The starting design is an 87-residue minibinder that wraps around its target, a CopG-family ribbon-helix-helix protein from Enterobacterales. Its first strand pairs with the target's N-terminal ribbon, its two helices lie against the target's helices, and its third strand joins the target's C-terminal sheet. All structures and binding outcomes here are computer predictions rather than measurements.

Target: MSKSRISVTLTPEIDEMLEQVSRSQNISKSHAIRRAFALLQIAEEERQKGRELGIIKDEGGSLKAVGKIVGINRG

Starting design: GEELETIDVEITPEDVEEVLAEFEEVEVEEEVEVEEVLEVLEGDEYEAFIFFKAPGKSKVLVSRPGKSKRILDNIRLAQLILAYNFQ

Backbone model:
Amino acid sequence: MSKSRISVTLTPEIDEMLEQVSRSQNISKSHAIRRAFALLQIAEEERQKGRELGIIKDEGGSLKAVGKIVGINRG
Amino acid sequence: GEELETIDVEITPEDVEEVLAEFEEVEVEEEVEVEEVLEVLEGDEYEAFIFFKAPGKSKVLVSRPGKSKRILDNIRLAQLILAYNFQ
Repeated sequence: MSKSRISVTLTPEIDEMLEQVSRSQNISKSHAIRRAFALLQIAEEERQKGRELGIIKDEGGSLKAVGKIVGINRG
Repeated sequence: GEELETIDVEITPEDVEEVLAEFEEVEVEEEVEVEEVLEVLEGDEYEAFIFFKAPGKSKVLVSRPGKSKRILDNIRLAQLILAYNFQ
């Protein structure tokens, strides 16, 4: 896989979240952005296979899908 | 203000591997119908995140124990960036 370059404009809301993630995960802001976009790339690859990012709960020893994450693709 | 900063980043295969390592592959019980609805990203009641598979039996990626909050934070950051930067 080749490298990808992106530019992210830091609105106040984005910068606040980025600072929080950077501090909680003990990583640079650049690293936090890279992790977020790496996740988006994985999610898109899986979506092309018919899979979506979602939430599972363990209910009585069985894993059950209980929610679907939205807002991570523009399609 | 009107003059917002930007950060330029370069996403590498290593970054993808790093995030993928926070997931593990498991088998999920086949459901009659999986319906989704809403984004519920509050609290720490979530055990894992998954990618739904095509119909039939599934192996899915599920967050490793102790990684759910990190993954959730990354998702929220991504959602926010997408909403503002990549329309």

Each round mutates the working design, the best so far. Mutated residues always belong to the binder, and the partners they touch to the target.

Round 1 puts leucine in place of Tyr46, which rests on target Ile55, and alanine in place of Lys59, which grazes Arg51. The pair is predicted to be tolerated, without gain, and is not kept. Leu46 only brushes Ile56 and Ala59 has no lasting partner, suggesting that neither original contact matters much.

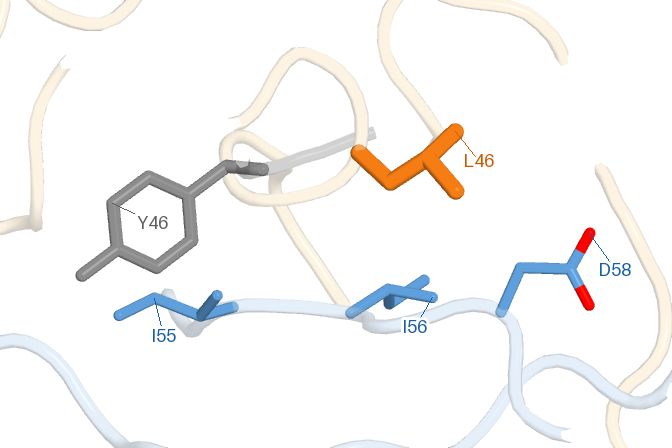
Leucine in place of Tyr46 near target Ile55, Ile56 and Asp58, with the old side chain gray, the new orange and the target's residues blue. Here and below, any dashes link polar atoms that lie close in one sampled model; the text follows the consensus of the predictions, so the two can differ.

Round 2 tries tryptophan in place of Val16, which sits against target Ala38 and Ile42, and isoleucine in place of Leu41, which has no steady partner. The prediction is severely damaging. No reliable pose emerges, but an indole is plausibly too large for the space between these helices.

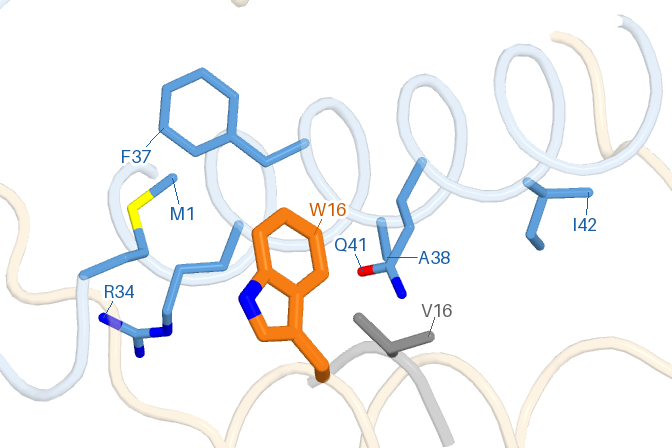
Tryptophan in place of Val16, among target Phe37, Ala38, Gln41 and Ile42.

Round 3 has phenylalanine in place of Glu10 and glutamate in place of Asp15, the salt-bridge partners of target Arg5 and Arg34. It adds glutamine in place of Arg70, on Gln25, and methionine in place of Ala78, on Ala36 and Leu40. These are predicted to be tolerated, and the working design stands. All four keep their neighbours, which may explain why the Arg5 bridge can be spared.

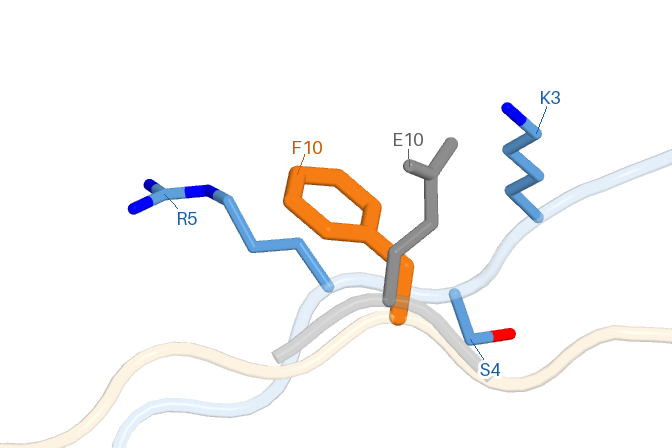
Phenylalanine in place of Glu10, beside target Lys3, Ser4 and Arg5.

Round 4 puts valine in place of Ile11, which contacts target Ser4, Ile6 and Phe37, and alanine in place of Val60, which grazes Ile56. This is predicted to be advantageous, and both are carried forward. Val11 keeps the backbone hydrogen bond to Ser4 but packs less, and Ala60 merely brushes Arg51, so the contacts do not explain the gain.

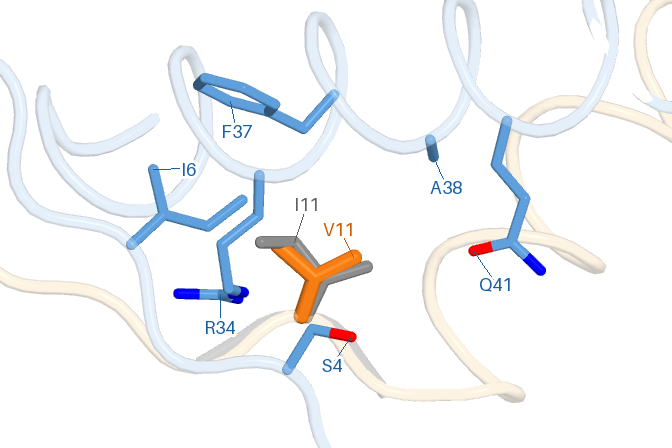
Valine in place of Ile11, near target Ser4, Ile6 and Phe37.

Round 5 brings isoleucine in place of Glu5, backbone-bonded to target Leu10, and valine in place of Ala78, on Ala36 and Leu40. Predicted to be tolerated, they are left behind. Those contacts persist, as one might expect of a main-chain bond and a modest hydrophobic swap.

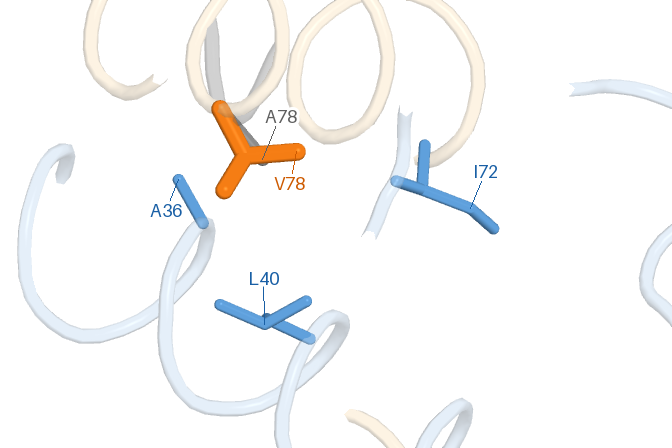
Valine in place of Ala78, near target Ala36, Leu40 and Ile72.

Round 6 combines arginine in place of Pro13, on target Met1; histidine in place of Phe52, backbone-bonded to Glu52; glutamine in place of Leu61, on Glu46; and proline in place of Leu77, nestled among Met17, Leu18, Ala32 and Ala36. The set is predicted to be severely damaging. There is no dependable pose to inspect, though Pro77 is a natural suspect, since it could both break the second helix and vacate a hydrophobic pocket.

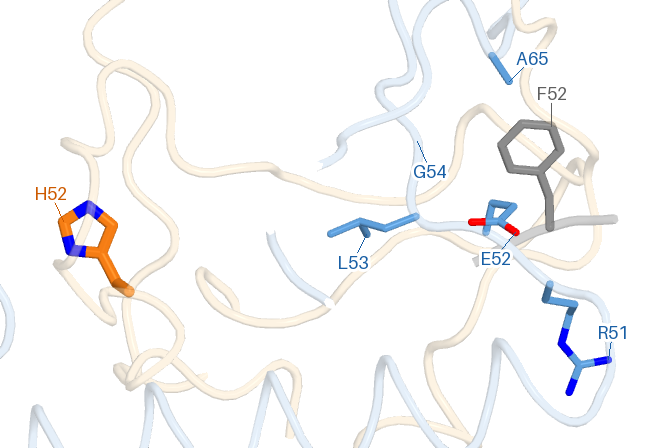
Histidine in place of Phe52, laid onto the earlier design's pose, near target Glu52, Gly54 and Ala65.

Round 7 tries lysine in place of Glu10, which bridges to target Lys3 and Arg5, and threonine in place of Asp15, which bridges to Arg34. The predicted effect is neutral, and neither is kept. Lys10 makes only glancing contacts and Thr15 simply leans on Arg34, so these salt bridges appear dispensable.

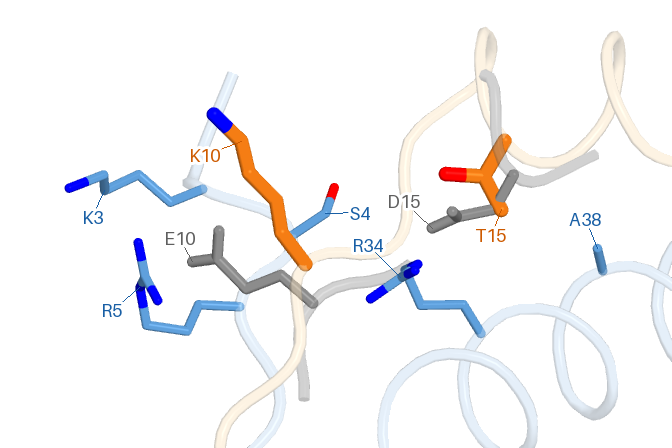
Lysine in place of Glu10 and threonine in place of Asp15, with target Lys3, Arg5 and Arg34.

Round 8 puts alanine in place of Val32, which grazes target Ala65, and proline in place of Phe52, which bonds to Glu52 and covers Gly54 and Ala65. Together they are predicted to be damaging and are dropped. Ala32 loses contact, and Pro52 only skims Gly50 and Arg51. Proline has no amide hydrogen, and the lost backbone bond and aromatic packing probably both count in this arrangement.

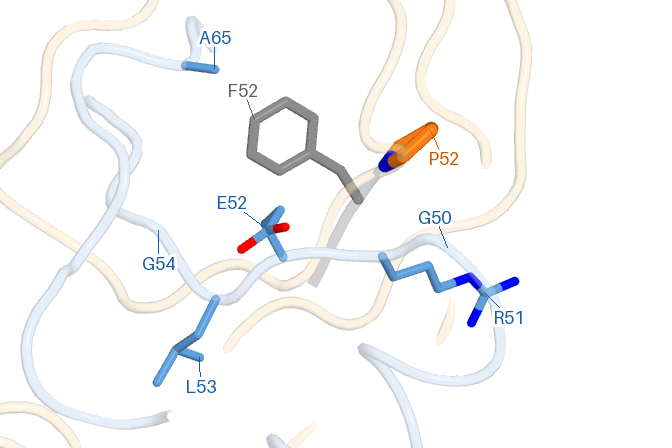
Proline in place of Phe52, near target Gly50, Arg51 and Glu52.

Round 9 has asparagine in place of Ile7, against target Leu10, Lys29 and Ile33; tyrosine in place of Leu38, on Val70; glutamate in place of Phe52, bonded to Glu52; and threonine in place of Leu61, on Glu46. The prediction is heavily damaging. Asn7 stays paired with Val8 but rests only on Leu10, Tyr38 moves to Val66, the new glutamate shifts to Arg51, and Thr61 disengages. Losing packing at several sites at once is the likely cause.

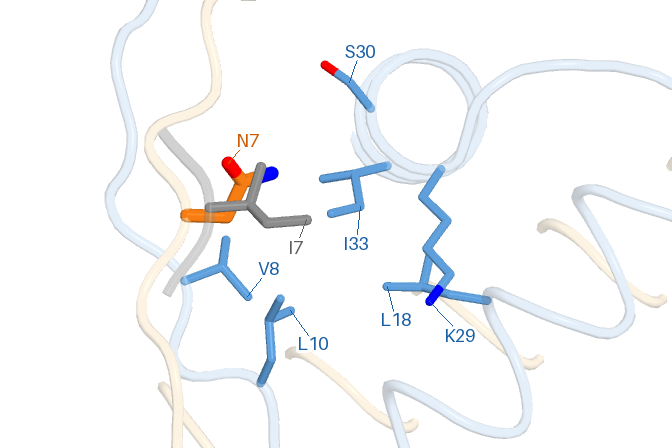
Asparagine in place of Ile7, among target Val8, Leu10 and Ile33.

Round 10 brings valine in place of Leu4, on target Thr9 and Thr11; methionine in place of Glu36, bridged to Lys68; isoleucine in place of Arg70, bonded to Gln25; and methionine in place of Ile71, grazing Leu39. This is predicted to be damaging. Met71 changes little, but the Thr11 contact, Lys68 bridge and Gln25 bond all go, and the small losses may add up.

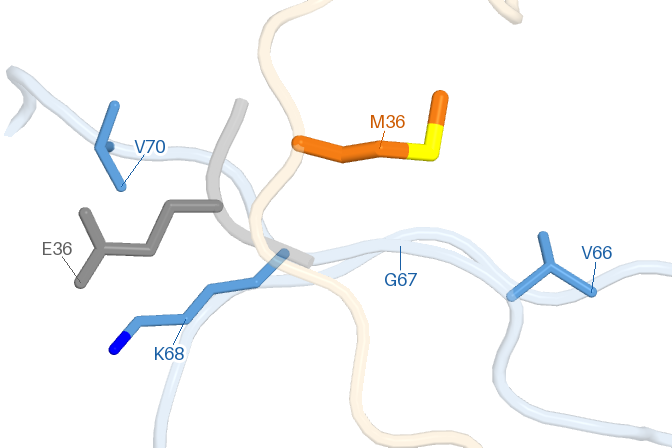
Methionine in place of Glu36, beside target Val66, Lys68 and Val70.

Round 11 combines aspartate in place of Leu20, on target Ile42; phenylalanine in place of the unengaged Leu41; threonine in place of Lys53, on Gly50; and tyrosine in place of Lys59, bonded to Arg51. The combination is predicted to be damaging. Thr53 gains a backbone bond to Glu52, but Phe41 and Tyr59 have no steady partners and Asp20 hardly reaches Ile42. A carboxylate probably suits that hydrophobic patch poorly.

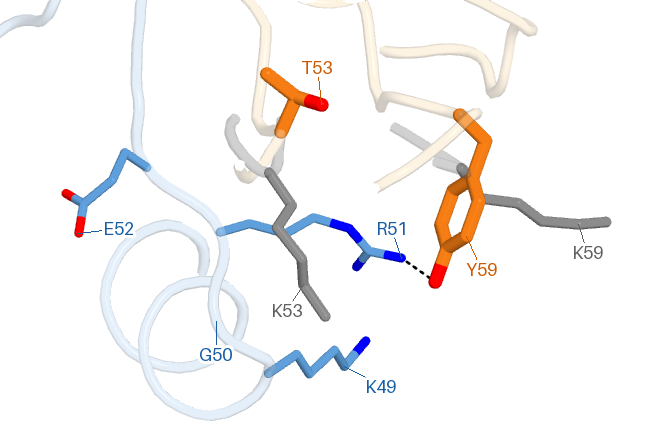
Threonine in place of Lys53 and tyrosine in place of Lys59, near target Gly50, Arg51 and Glu52.

Round 12 tries glycine in place of Asp8, bonded to target Ser7; aspartate in place of Glu10, bridged to Lys3 and Arg5; proline in place of Leu20, on Ile42; and alanine in place of Gln79, bonded to the Val70 backbone. These are predicted to be severely damaging. Asp10 still holds Arg5 and Pro20 still meets Ile42, but both hydrogen bonds vanish. Glycine in a strand and proline in a helix may also undermine the fold.

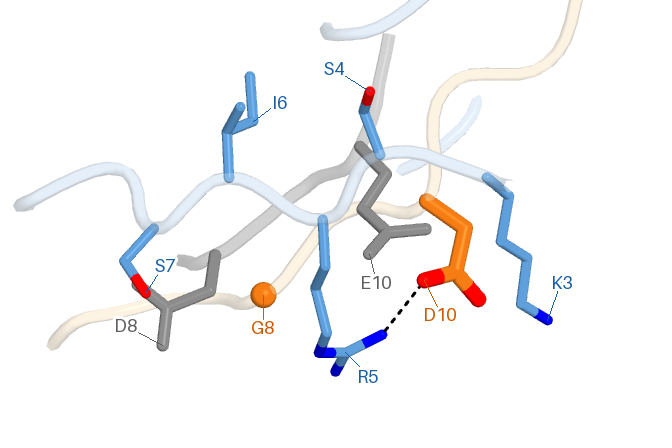
Aspartate in place of Glu10 and glycine in place of Asp8, along target Lys3 to Ser7.

Round 13 has alanine in place of Val11, paired with target Ser4; proline in place of Asp15, bridged to Arg34; aspartate in place of Asn74, bonded to Gln25; and isoleucine in place of Leu80, on Glu13 and Met17. The predicted effect is damaging. Ala11 and Ile80 keep their partners, while Pro15 and Asp74 lose theirs. Other first-helix contacts disappear too, hinting that proline disturbs that helix.

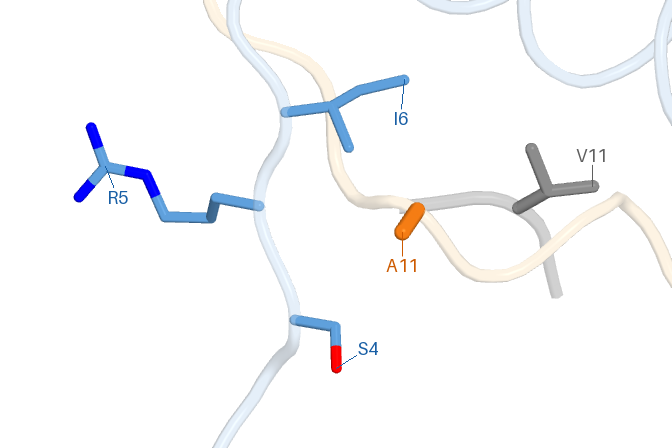
Alanine in place of Val11 beside target Ser4, Arg5 and Ile6, with the old binder laid onto the new pose.

Round 14 puts phenylalanine in place of Leu4, on target Thr9 and Thr11; isoleucine in place of Glu47, paired with Ile56 and close to Asp58; phenylalanine in place of Ile50, paired with Gly54; and lysine in place of Gln79, bonded to Val70. The set is predicted to be advantageous and enters the working design. Phe4 spreads from Thr9 to Pro12, and Lys79 keeps its bond while adding Gly71. Ile47 retains only light contacts and Phe50 now pairs with Glu52, suggesting that the third strand has shifted register. Broader aromatic packing and relief of repulsion from Asp58 may both help, though neither is isolated.

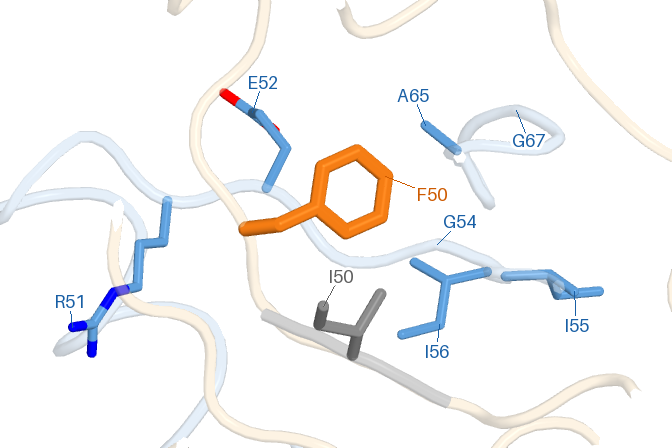
Phenylalanine in place of Ile50 near target Glu52, Gly54, Ile56 and Ala65, with the old binder laid onto the new pose.

Round 15 brings methionine in place of Ile7, on target Leu10, Ser30 and Ile33; tyrosine in place of Val26, grazing Leu63; isoleucine in place of Leu38, grazing Ile55; and tryptophan in place of Asn74, bonded to Gln25. They are predicted to be tolerated and are not kept. The old partners remain, with Met7 adding Lys29 and Trp74 adding Arg35. Methionine presumably supplies the hydrophobic bulk that asparagine lacks at position 7.

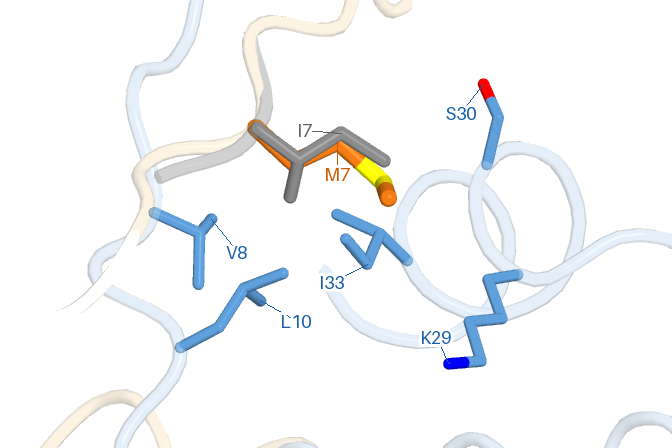
Methionine in place of Ile7, among target Leu10, Lys29, Ser30 and Ile33.

Round 16 combines proline in place of Glu5, paired with target Leu10; glutamine in place of Phe51, on Gly50 and Arg51; proline in place of Phe52, now on Glu52 and Lys68; and arginine in place of Lys59, bonded to Arg51. The prediction is advantageous, and all four are carried forward. Pro5 and Arg59 preserve the bonds, Gln51 loosens, and Pro52 rests on Glu52. The prolines may stiffen their loops, and Pro52 is probably affordable now because Phe50 has taken over the backbone bond lost in round 8.

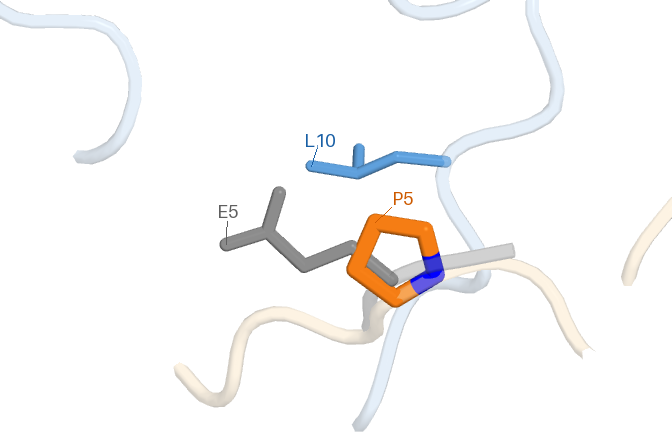
Proline in place of Glu5, beside target Leu10.

Round 17 tries glutamate in place of Pro5, paired with target Leu10; phenylalanine in place of Gln51, skimming Gly50 and Arg51; tyrosine in place of Pro52, on Glu52; and leucine in place of Lys79, bonded to Val70. This is predicted to be damaging. Glu5 stays paired and the aromatics regain packing, but Leu79 cannot make the side-chain hydrogen bond. That loss, or looser loops, could be responsible.

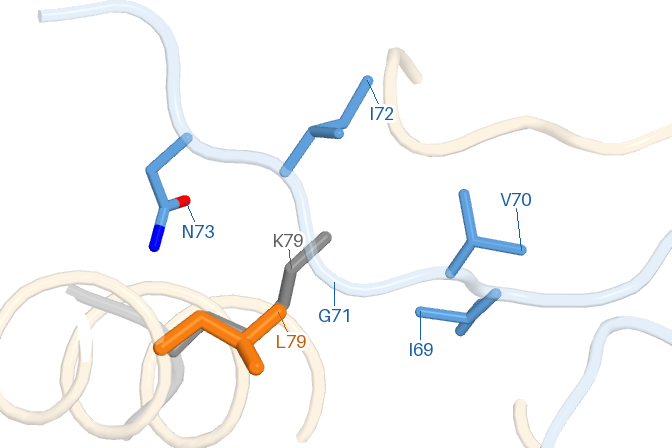
Leucine in place of Lys79, near target Val70, Gly71 and Ile72.

Round 18 has proline in place of Glu31, on target Lys64 and Ala65; phenylalanine in place of Glu45, on Ile55 and Lys57; tyrosine in place of Phe50, paired with Glu52; and aspartate in place of Asn74, bonded to Gln25. Predicted to be tolerated, they leave the working design unchanged. Pro31 disengages and Phe45 keeps only Ile55, while Tyr50 stays paired and Asp74 adds a salt bridge to Arg35, perhaps balancing the losses.

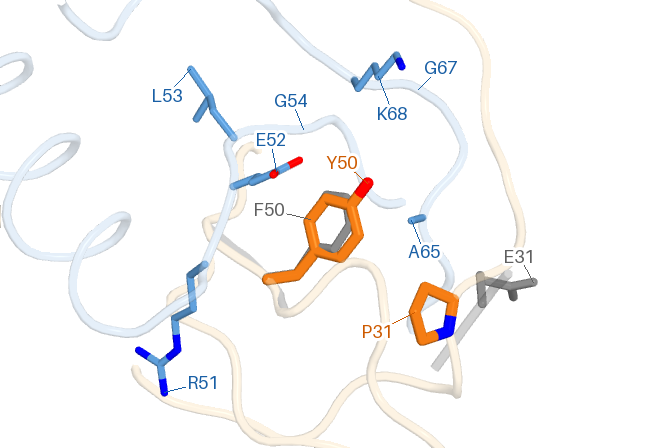
Tyrosine in place of Phe50 and proline in place of Glu31, with target Glu52, Gly54 and Ala65.

Round 19 puts arginine in place of Pro52, on target Glu52, and glycine in place of Asn85, which touches Val8 and bonds to Thr9. The predicted effect is neutral, and neither is kept. Arg52 bridges to Glu52 and Gly85 bonds to Thr9 through its backbone, which may offset the added flexibility.

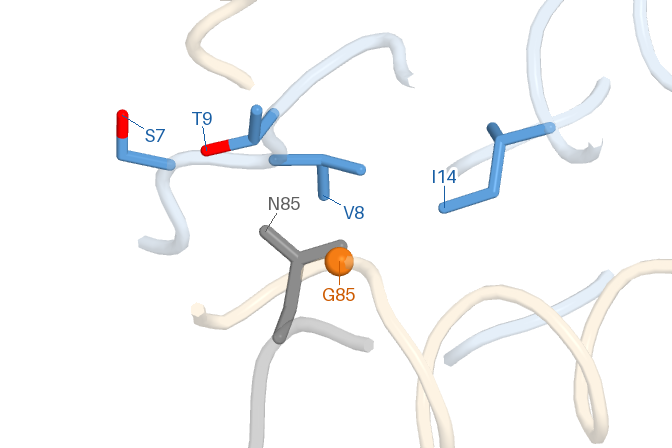
Glycine in place of Asn85, near target Val8, Thr9 and Ile14.

The best design overall comes from round 16 and also carries the mutations of rounds 4 and 14. It is predicted to be far better than the start, with a confidently modelled interface.

Final design: GEEFPTIDVEVTPEDVEEVLAEFEEVEVEEEVEVEEVLEVLEGDEYIAFFQPKAPGKSRALVSRPGKSKRILDNIRLAKLILAYNFQ

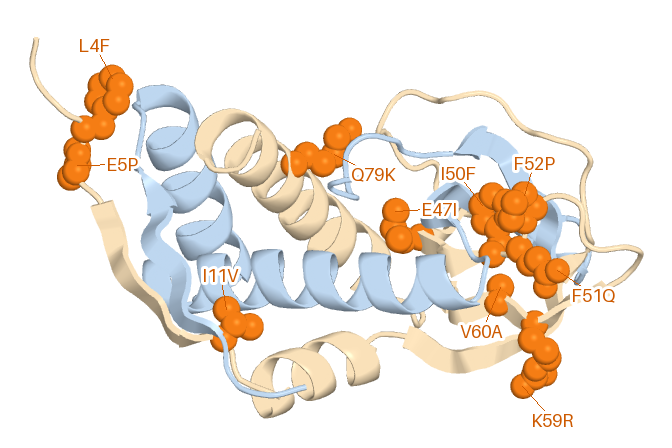
The final complex, with the target pale blue, the binder pale orange and side chains that differ from the start as orange spheres.

The predictions favor a binder that pairs backbones with the target at both ends and packs hydrophobic helical faces between them. Binder positions 5, 7, 9 and 11 zip onto the ribbon, with isoleucine or methionine suiting 7 and valine suiting 9 and 11. Positions 46, 48 and 50 pair with the C-terminal sheet, with phenylalanine or tyrosine at 50. Against the target's helices, the best design keeps aliphatic side chains at binder positions 16, 19, 20, 77 and 81, while 78 accepts alanine, valine or methionine. A hydrogen-bond donor at 79, phenylalanine at 4 and loop prolines at 5 and 52 also appear favored, although each is tested only in combination.

The salt bridges from binder positions 10 and 15 seem negotiable. The predictions argue against great bulk at 16, polar residues at 7 or 20, new prolines within the helices, and proline at 52 while that residue still supplies a backbone bond to the target.